The target is a tail protein from a viral metagenome, and the sequence shown may be one domain of it.

Target sequence: MTVMDFLLEFSDAQNIAASTLSSGASVISSYVRDLGASEKDCFGVALTPDIGESGELEFNVQVAAVFTGAGAIVNAKLTTKASSATLSSGGTTLATLAIPALSAAGYRKSVKVPSGSVLQYIGVVYTASGGGLTAGTVDAWIGLDHEKTD

Starting binder sequence, a minibinder: GRLFLHYNEDGFRLRRLLRKVARSGSSATVTGIVRDVRTKRRRRATATFYRDGDELIAVIDGRRYRVKWLLAEKENALLGLEEVQ

Backbone model:
């Protein structure tokens, strides 16, 4: 669901278990955002994001359809990489949210985006531990910490 | 104080605009939603960008903010802004 604040979406009811998500396997989020290459210009303007500096941005993952798979834990890893959108190989993990099997639709976890450089490509890498995930869909995004309206 | 400026259009266009400001020394004006980082209050605002040495400065309501970072994607962008003393 789109909120009225900033939204950087990675998954919108993405099926992360189209094939069983087994230990050692990974699925990259449907959307890997390309923040644009090149921080090098002749002026030295530092537009490289450290979006976690303020502590006001949150990485969110929500179960859209129930997770199934005995003992499986879904690890949603907010991941950035300089060279390509192939985040599962050589990407840098910024944060991880672990969501256990049998989590019902609507279950949501969030974590503050930590301080650190966000590279050109950013998205989510989903893995499973403890067992294979056999079904489940997720929403995932970065947004602002939301307060009641004025 | 610190603000976010949310640009609810093609964020790569905003990034190209700001790179042009930095490179050419021109100025540019953009409208977006500013959010005070501490109070979370939001309002529509106009920001005027210009280069000052090695920094980009945004002027919003007569106050000067250093552009700390830009997070841009095709459908929107977010700027982190820190007030200049």
């Amino acid at each position: 669901m789109t909120v009225m604040d900033f939204l950087l979406e990675f998954s919108d009811a993405q099926n992360i278990a189209a094939s069983t998500l087994s230990s050692g396997a990974s699925v990259i989020s449907s959307y890997v955002r390309d923040l644009g290459a090149s921080e090098k210009d002749c002026f030295g303007v530092a537009l490289t994001p450290d979006i976690g500096e303020s502590g006001e941005l949150e990485f969110n993952v929500q179960v859209a359809a129930v997770f199934t798979g005995a003992g499986a834990i879904v690890n949603a890893k907010l991941t950035t990489k300089a060279s390509s959108a192939t985040l599962s190989s050589g990407g840098t993990t910024l944060a991880t949210l672990a969501i256990p099997a049998l989590s019902a639709a609507g279950y949501r976890k969030s974590v503050k985006v930590p301080s650190g450089s966000v590279l050109q490509y950013i998205g989510v890498v989903y893995t499973a531990s403890g067992g294979g995930l056999t079904a489940g869909t997720v929403d995932a995004w970065i947004g602002l910490d939301h307060e009641k309206t004025d | 104080g610190r603000l976010f400026l949310h640009y609810n259009e093609d964020g790569f266009r905003l990034r190209r605009l700001l790179r042009k400001v930095a490179r050419s020394g021109s100025s540019a004006t953009v409208t977006g939603i500013v959010r005070d980082v501490r109070t979370k209050r939001r309002r529509r605002a106009t920001a005027t960008f210009y280069r000052d040495g090695d920094e980009l400065i945004a002027v919003i309501d007569g106050r000067r903010y250093r552009v700390k970072w830009l997070l841009a994607e095709k459908e929107n962008a977010l700027l982190g802004l820190e007030e200049v003393q």

Structures and outcomes alike are computed, not measured: a model generates each interface, and the effect on binding is predicted from it.

The first design makes two substitutions, methionine in place of Phe12 and proline in place of Glu73. In the starting binder, Phe12 lies on the first helix and rests against the target's Leu35. Glu73, on the fifth strand, sits beside the target's Leu8 and forms a salt bridge with its Arg33. For the pair together, the predicted direction of binding is downward, and the starting design remains the template. Neither new side chain settles into a reliable modelled position. Proline carries no charge to pair with Arg33, which may contribute, but the two substitutions are not separated here.

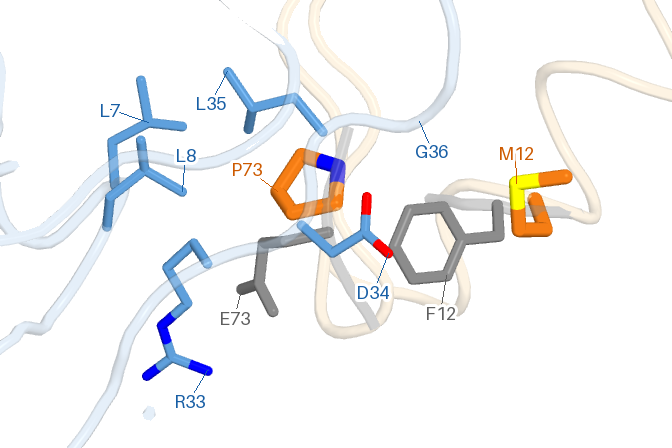
Close-up of methionine in place of Phe12 and proline in place of Glu73, near the target's Arg33, Asp34 and Leu35, with the old side chains gray, the new ones orange and the target's residues blue. Here and below, any dashes link polar atoms that lie close in one sampled model; the description keeps to bonds found in a majority of the models.

The next design places alanine in place of Arg19, also on the first helix. The arginine has no steady contact with the target. With alanine there, the binder is predicted to bind the target about as before, and the template is unchanged. Ala19 only grazes the target's Glu39. Elsewhere, the binder's Arg35 gains a salt bridge with the target's Asp145, while Asn76 loses a hydrogen bond to the backbone of Leu7. The neutral result is plausible because the arginine had little contact to lose.

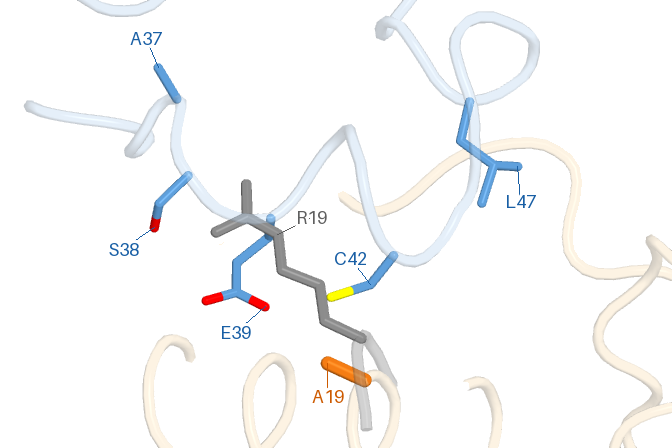
Close-up of alanine in place of Arg19, with the target's Glu39, Cys42 and Leu47.

Leucine in place of Lys40 changes the third strand. The lysine forms salt bridges with two acidic target residues, Glu56 and Asp145. The predicted binding outlook for leucine is negative, and the template stands. The model finds no dependable placement for the new side chain. The likely reason is charge: leucine cannot pair with either acid.

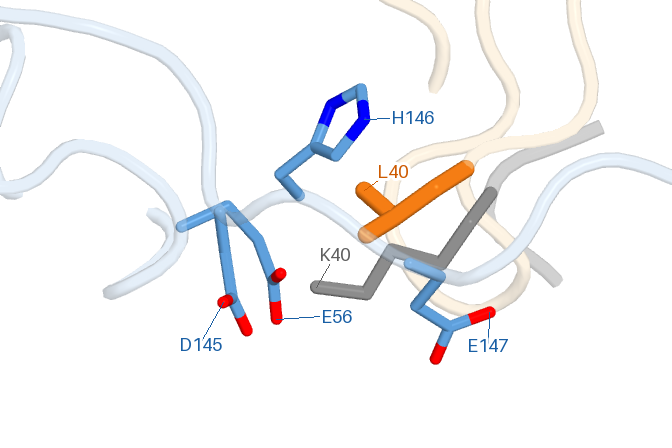
Close-up of leucine in place of Lys40, laid onto the earlier design's pose, with the target's Glu56 and Asp145.

Tryptophan in place of Arg15 returns to the first helix, where the arginine makes a hydrogen bond to the backbone of the target's Leu35. This substitution is worth attention because it is predicted to improve binding, and the design becomes the new template. Trp15 lies against the target's Glu39, Cys42 and Leu47. Arg2 gains a salt bridge with Glu56, His6 a hydrogen bond to the backbone of Met4, and Arg19 a contact with Asp41. In exchange, Lys40 loses its salt bridge with Glu56, Leu71 its contact with Leu8, and Asn76 its hydrogen bond to the backbone of Leu7. The gain probably owes something to the large aromatic surface that tryptophan offers to Cys42 and Leu47.

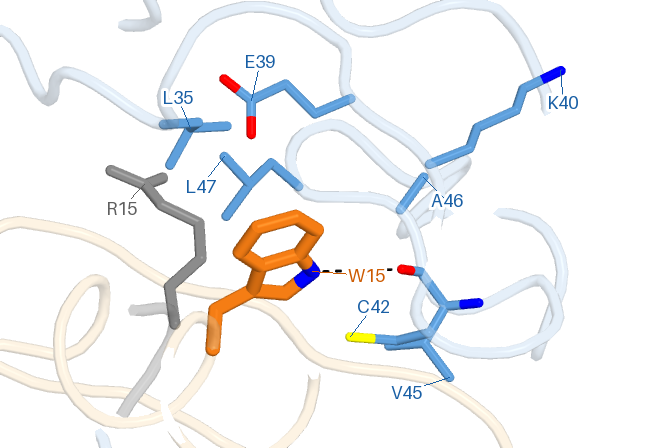
Close-up of tryptophan in place of Arg15, with the target's Glu39, Cys42 and Leu47.

On this template, arginine in place of Phe12 is tried. The phenylalanine now rests against the target's Leu35, Gly36 and Leu47. The predicted direction is downward, so the tryptophan-bearing template is kept. No trustworthy position emerges for Arg12. A charged side chain is probably a poor substitute for an aromatic one beside two leucines.

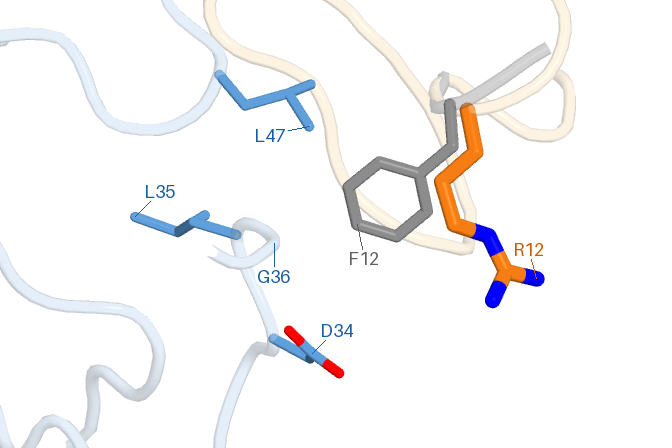
Close-up of arginine in place of Phe12, laid onto the earlier design's pose, with the target's Leu35, Gly36 and Leu47.

Lysine in place of Arg35 is a conservative substitution on the second strand, where the arginine lies along the target's Leu144. With lysine, the binder is expected to bind the target less well, and the template does not change. The new side chain has no well-defined modelled placement. Positive charge is retained, so loss of charge cannot be the explanation, and the contacts do not supply another.

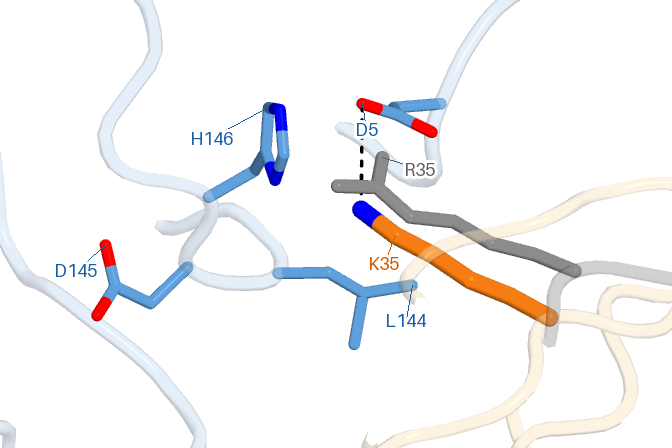
Close-up of lysine in place of Arg35, with the target's Asp5, Leu144 and Asp145.

Tyrosine in place of Gly80 alters the sixth strand, at a position where glycine has no steady contact with the target. The predicted binding outlook is positive, and this design becomes the template. Tyr80 reaches the target's Ser54. Lys40 regains its salt bridge with Glu56 and Lys68 gains one with Glu53, whereas Arg2 loses its salt bridge with Glu56 and Arg19 its contact with Asp41. The simplest inference is that a large side chain creates contact where glycine, having none, could not.

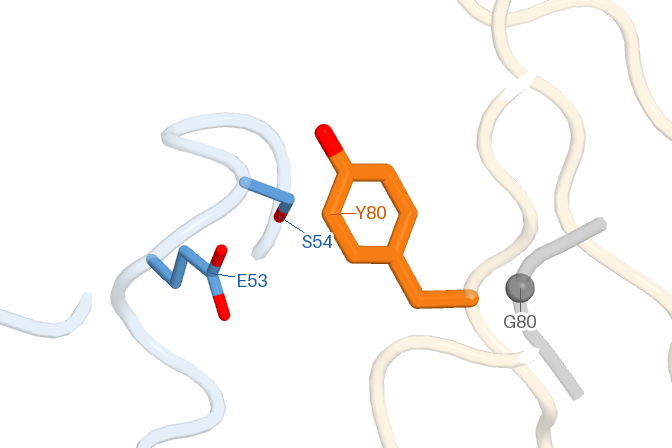
Close-up of tyrosine in place of Gly80, with the target's Glu53 and Ser54.

Three substitutions then come together: alanine in place of Arg19, valine in place of Arg42 and glutamine in place of Asn76. In the template, Arg19 touches the target's Cys42. Arg42, on the third strand, forms a salt bridge with Asp5, and Asn76, on the sixth, sits against Phe6. The combination merits notice because it is predicted to improve binding, and it is carried forward. Ala19 keeps only a light touch on Cys42. Val42 gives up the salt bridge but lies against Thr2, Val3 and Met4, and Gln76 keeps Phe6 while adding a hydrogen bond to the backbone of Leu7. Ile33 gains contact with Thr2; Glu73 loses Leu8, and Glu75 loses a salt bridge with Arg33. Valine's nonpolar surface may suit Val3 and Met4, but the gain cannot be assigned to any one of the three.

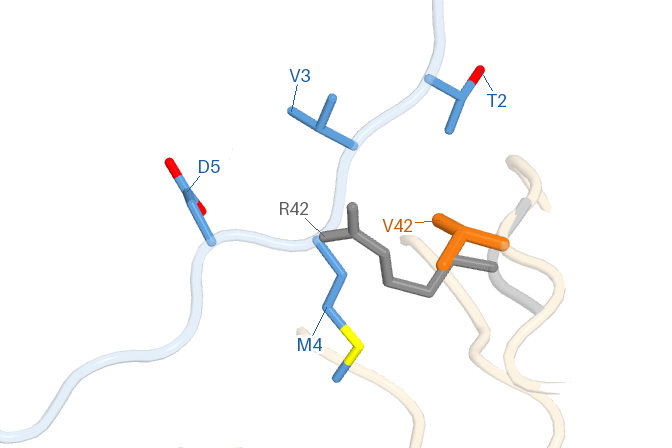
Close-up of valine in place of Arg42, with the target's Thr2, Val3, Met4 and Asp5.

Arginine in place of Phe12 is examined again on the new template, where the phenylalanine contacts the target's Leu35 and Gly36. The predicted direction is sharply downward, and the template is retained. This time Arg12 does find a partner, forming a salt bridge with Asp34. Ile33 shifts from Thr2 and Met4 to Val3, Leu78 gains Leu7, and His6 loses Phe6. It appears that the new charge pair does not compensate for the lost aromatic contact.

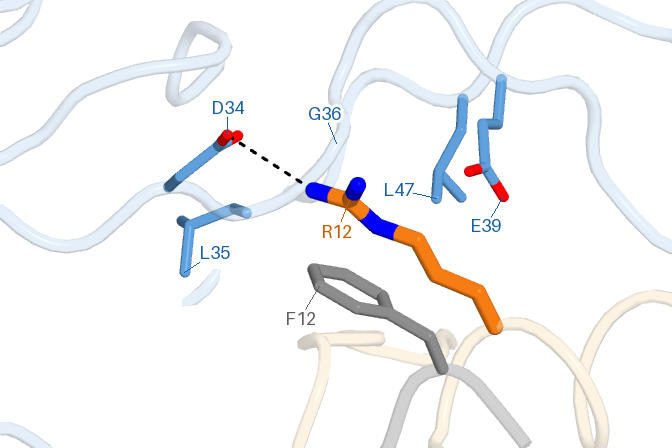
Close-up of arginine in place of Phe12 on the later template, with the target's Asp34, Leu35 and Gly36.

Histidine in place of Gln76 tests the sixth strand. The glutamine lies against the target's Phe6 and makes a hydrogen bond to the backbone of Leu7. With histidine, the binder is predicted to bind less well, and glutamine stays in the template. His76 reproduces both contacts, so they do not explain the decline.

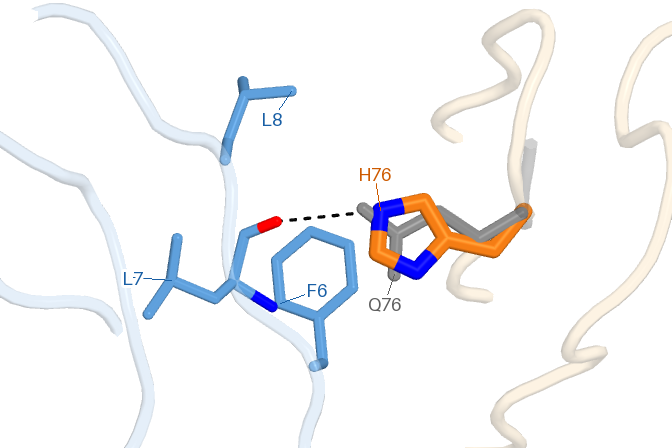
Close-up of histidine in place of Gln76, with the target's Phe6 and Leu7.

The following design combines phenylalanine in place of Asp54, isoleucine in place of Leu56 and glycine in place of Val67. Asp54, in a loop, brushes the target's Phe43; Leu56, on the fourth strand, lightly meets Cys42 and Phe43; Val67, on the fifth, rests against Val45. The predicted outlook is strongly negative, and the template is kept. None of the three new side chains is placed with confidence. Glycine removes the nonpolar side chain facing Val45, a possible contributor, though the design does not isolate it.

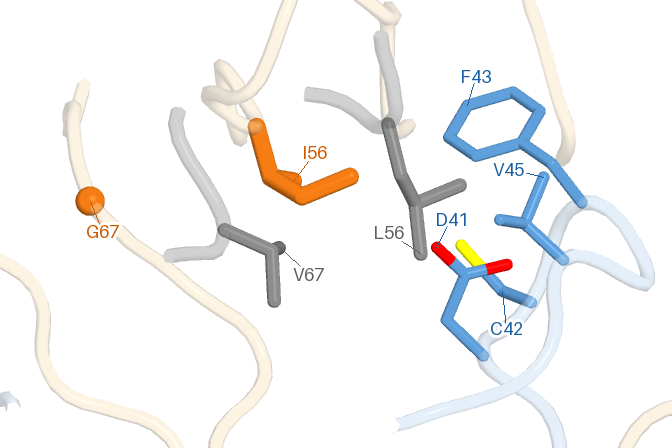
Close-up of isoleucine in place of Leu56 and glycine in place of Val67, with the target's Cys42, Phe43 and Val45.

Serine in place of Ala19 is a small change on the first helix, where the alanine makes slight contact with the target's Cys42. It is of interest mainly because predicted binding hardly moves; the template therefore stays the same. Ser19 has an equally slight contact, now with Asp41. Both side chains are small and peripheral, which fits the neutral result.

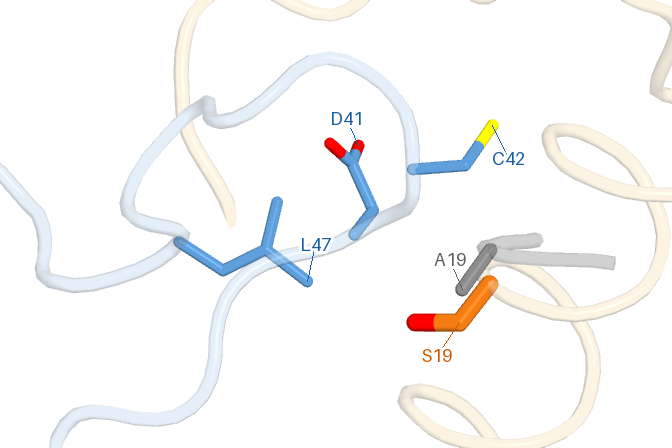
Close-up of serine in place of Ala19, with the target's Asp41 and Cys42.

Another triple design puts arginine in place of Lys40, proline in place of Val67 and valine in place of Leu78. The lysine forms a salt bridge with the target's Glu56, Val67 lies against Val45, and Leu78, on the sixth strand, lies against Phe6. The predicted direction is steeply downward, and the template is unchanged. All three replacements lack a reliable pose. Proline often disrupts strands and may do so at position 67, but the share of each substitution is unknown.

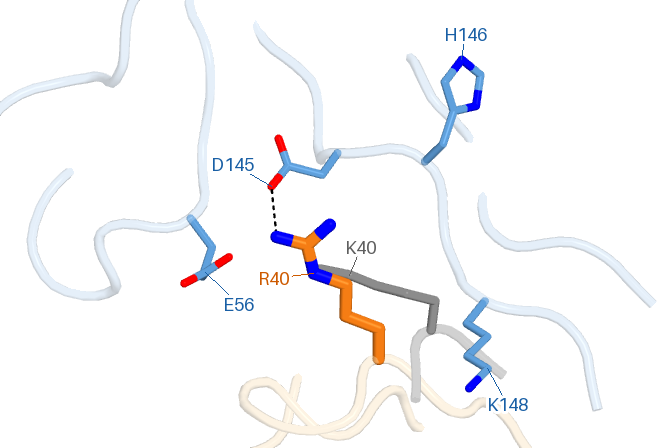
Close-up of arginine in place of Lys40, with the target's Glu56 and Asp145.

Valine in place of Leu71 and phenylalanine in place of Glu73 alter the fifth strand together. Leu71 rests against the target's Leu35 and Ile51, and Glu73 forms a salt bridge with Arg33. With both changes, the binder is expected to bind far less well, and the template holds. Neither new side chain has a settled position. Phenylalanine cannot replace the charge opposite Arg33, a likely but unisolated part of the loss.

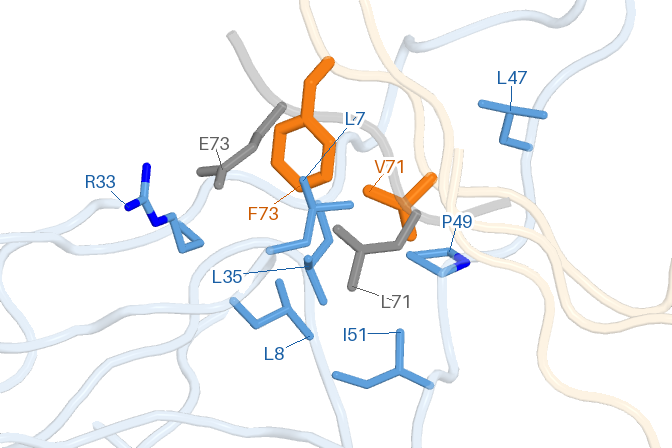
Close-up of valine in place of Leu71 and phenylalanine in place of Glu73, with the target's Arg33, Leu35 and Ile51.

Histidine in place of Leu78 is made alone, at the leucine that meets the target's Phe6. The predicted binding outlook is strongly negative, and leucine is retained in the template. The model does not place His78 convincingly. A more polar ring is probably less suited than leucine to the surface of Phe6.

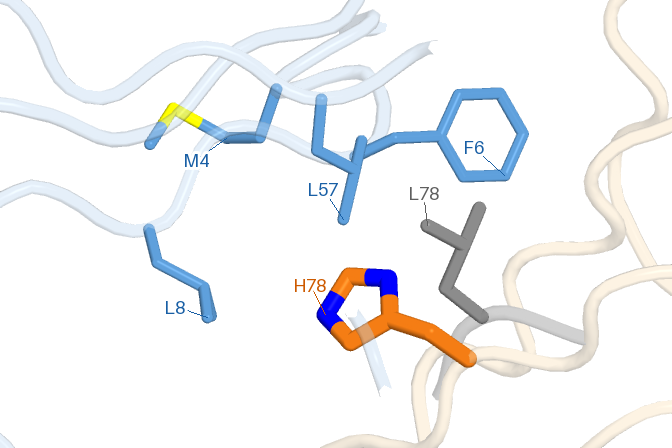
Close-up of histidine in place of Leu78, with the target's Phe6 and Leu57.

Serine in place of Arg23 and leucine in place of Val37 form the next pair. Arg23, on the first helix, has no steady contact with the target, while Val37, in a loop, sits against Glu56. The pair deserves attention because it is predicted to improve binding, and it replaces the template. Ser23 still makes no steady contact, and Leu37 remains against Glu56. Arg2 gains a hydrogen bond to the backbone of Ser54 and Phe4 gains Leu57, while Arg35 loses its hydrogen bond to the backbone of Asp145. Leucine's larger nonpolar surface may help, but the two effects are not separated.

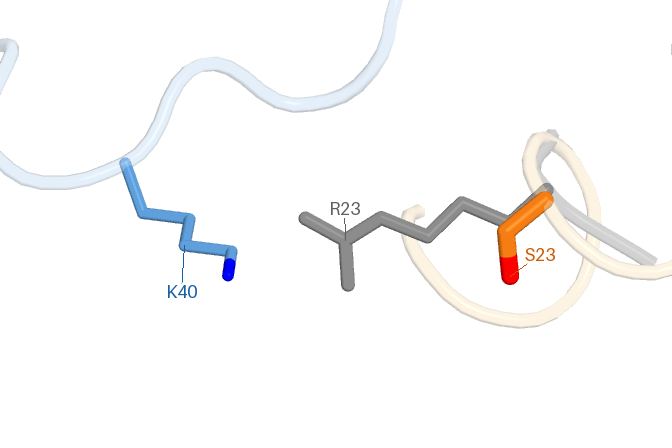
Close-up of serine in place of Arg23, with the target's Lys40.

This last design is the best overall, and is predicted to bind far better than the starting one.

Final binder sequence: GRLFLHYNEDGFRLWRLLAKVASSGSSATVTGIVRDLRTKRVRRATATFYRDGDELIAVIDGRRYRVKWLLAEKEQALLYLEEVQ

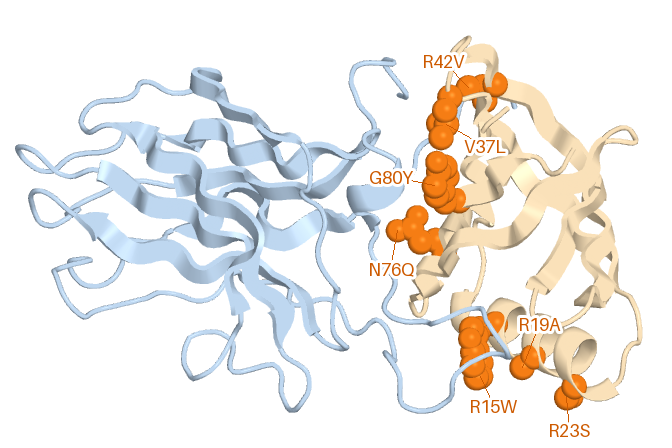
The whole final complex, with the target pale blue, the binder pale orange and the side chains that differ from the start shown as orange spheres.

Taken together, the predictions favor a binder that matches nonpolar surface with nonpolar side chains and places charge only opposite charge. On the first helix, position 12 calls for phenylalanine beside Leu35 and Gly36: arginine fails there twice, even when it pairs with Asp34. Position 15 favors tryptophan against Cys42 and Leu47, whereas position 19 tolerates small side chains with little effect. On the sixth strand, leucine at 78 suits Phe6 and histidine does not; tyrosine at 80 adds useful contact near Ser54; and glutamine at 76 is preferred to histidine for reasons the contacts leave open.

Charge matters at the edges. Lysine at 40 answers Glu56, and leucine there is unfavorable. Arginine at 35 is preferred to lysine. Glutamate at 73 faces Arg33, and both designs that remove it fare worse, though each carries a second change. Valine at 42, beside Thr2, Val3 and Met4, and leucine at 37, beside Glu56, belong to improved designs but are untested alone. Valine at 67 and leucine at 71 are best left in place, with the same reservation, since their replacements were tried only in combination. What the predictions advise against is a charged or polar side chain where Phe12 or Leu78 meets the target, and the loss of a charge that already has its partner.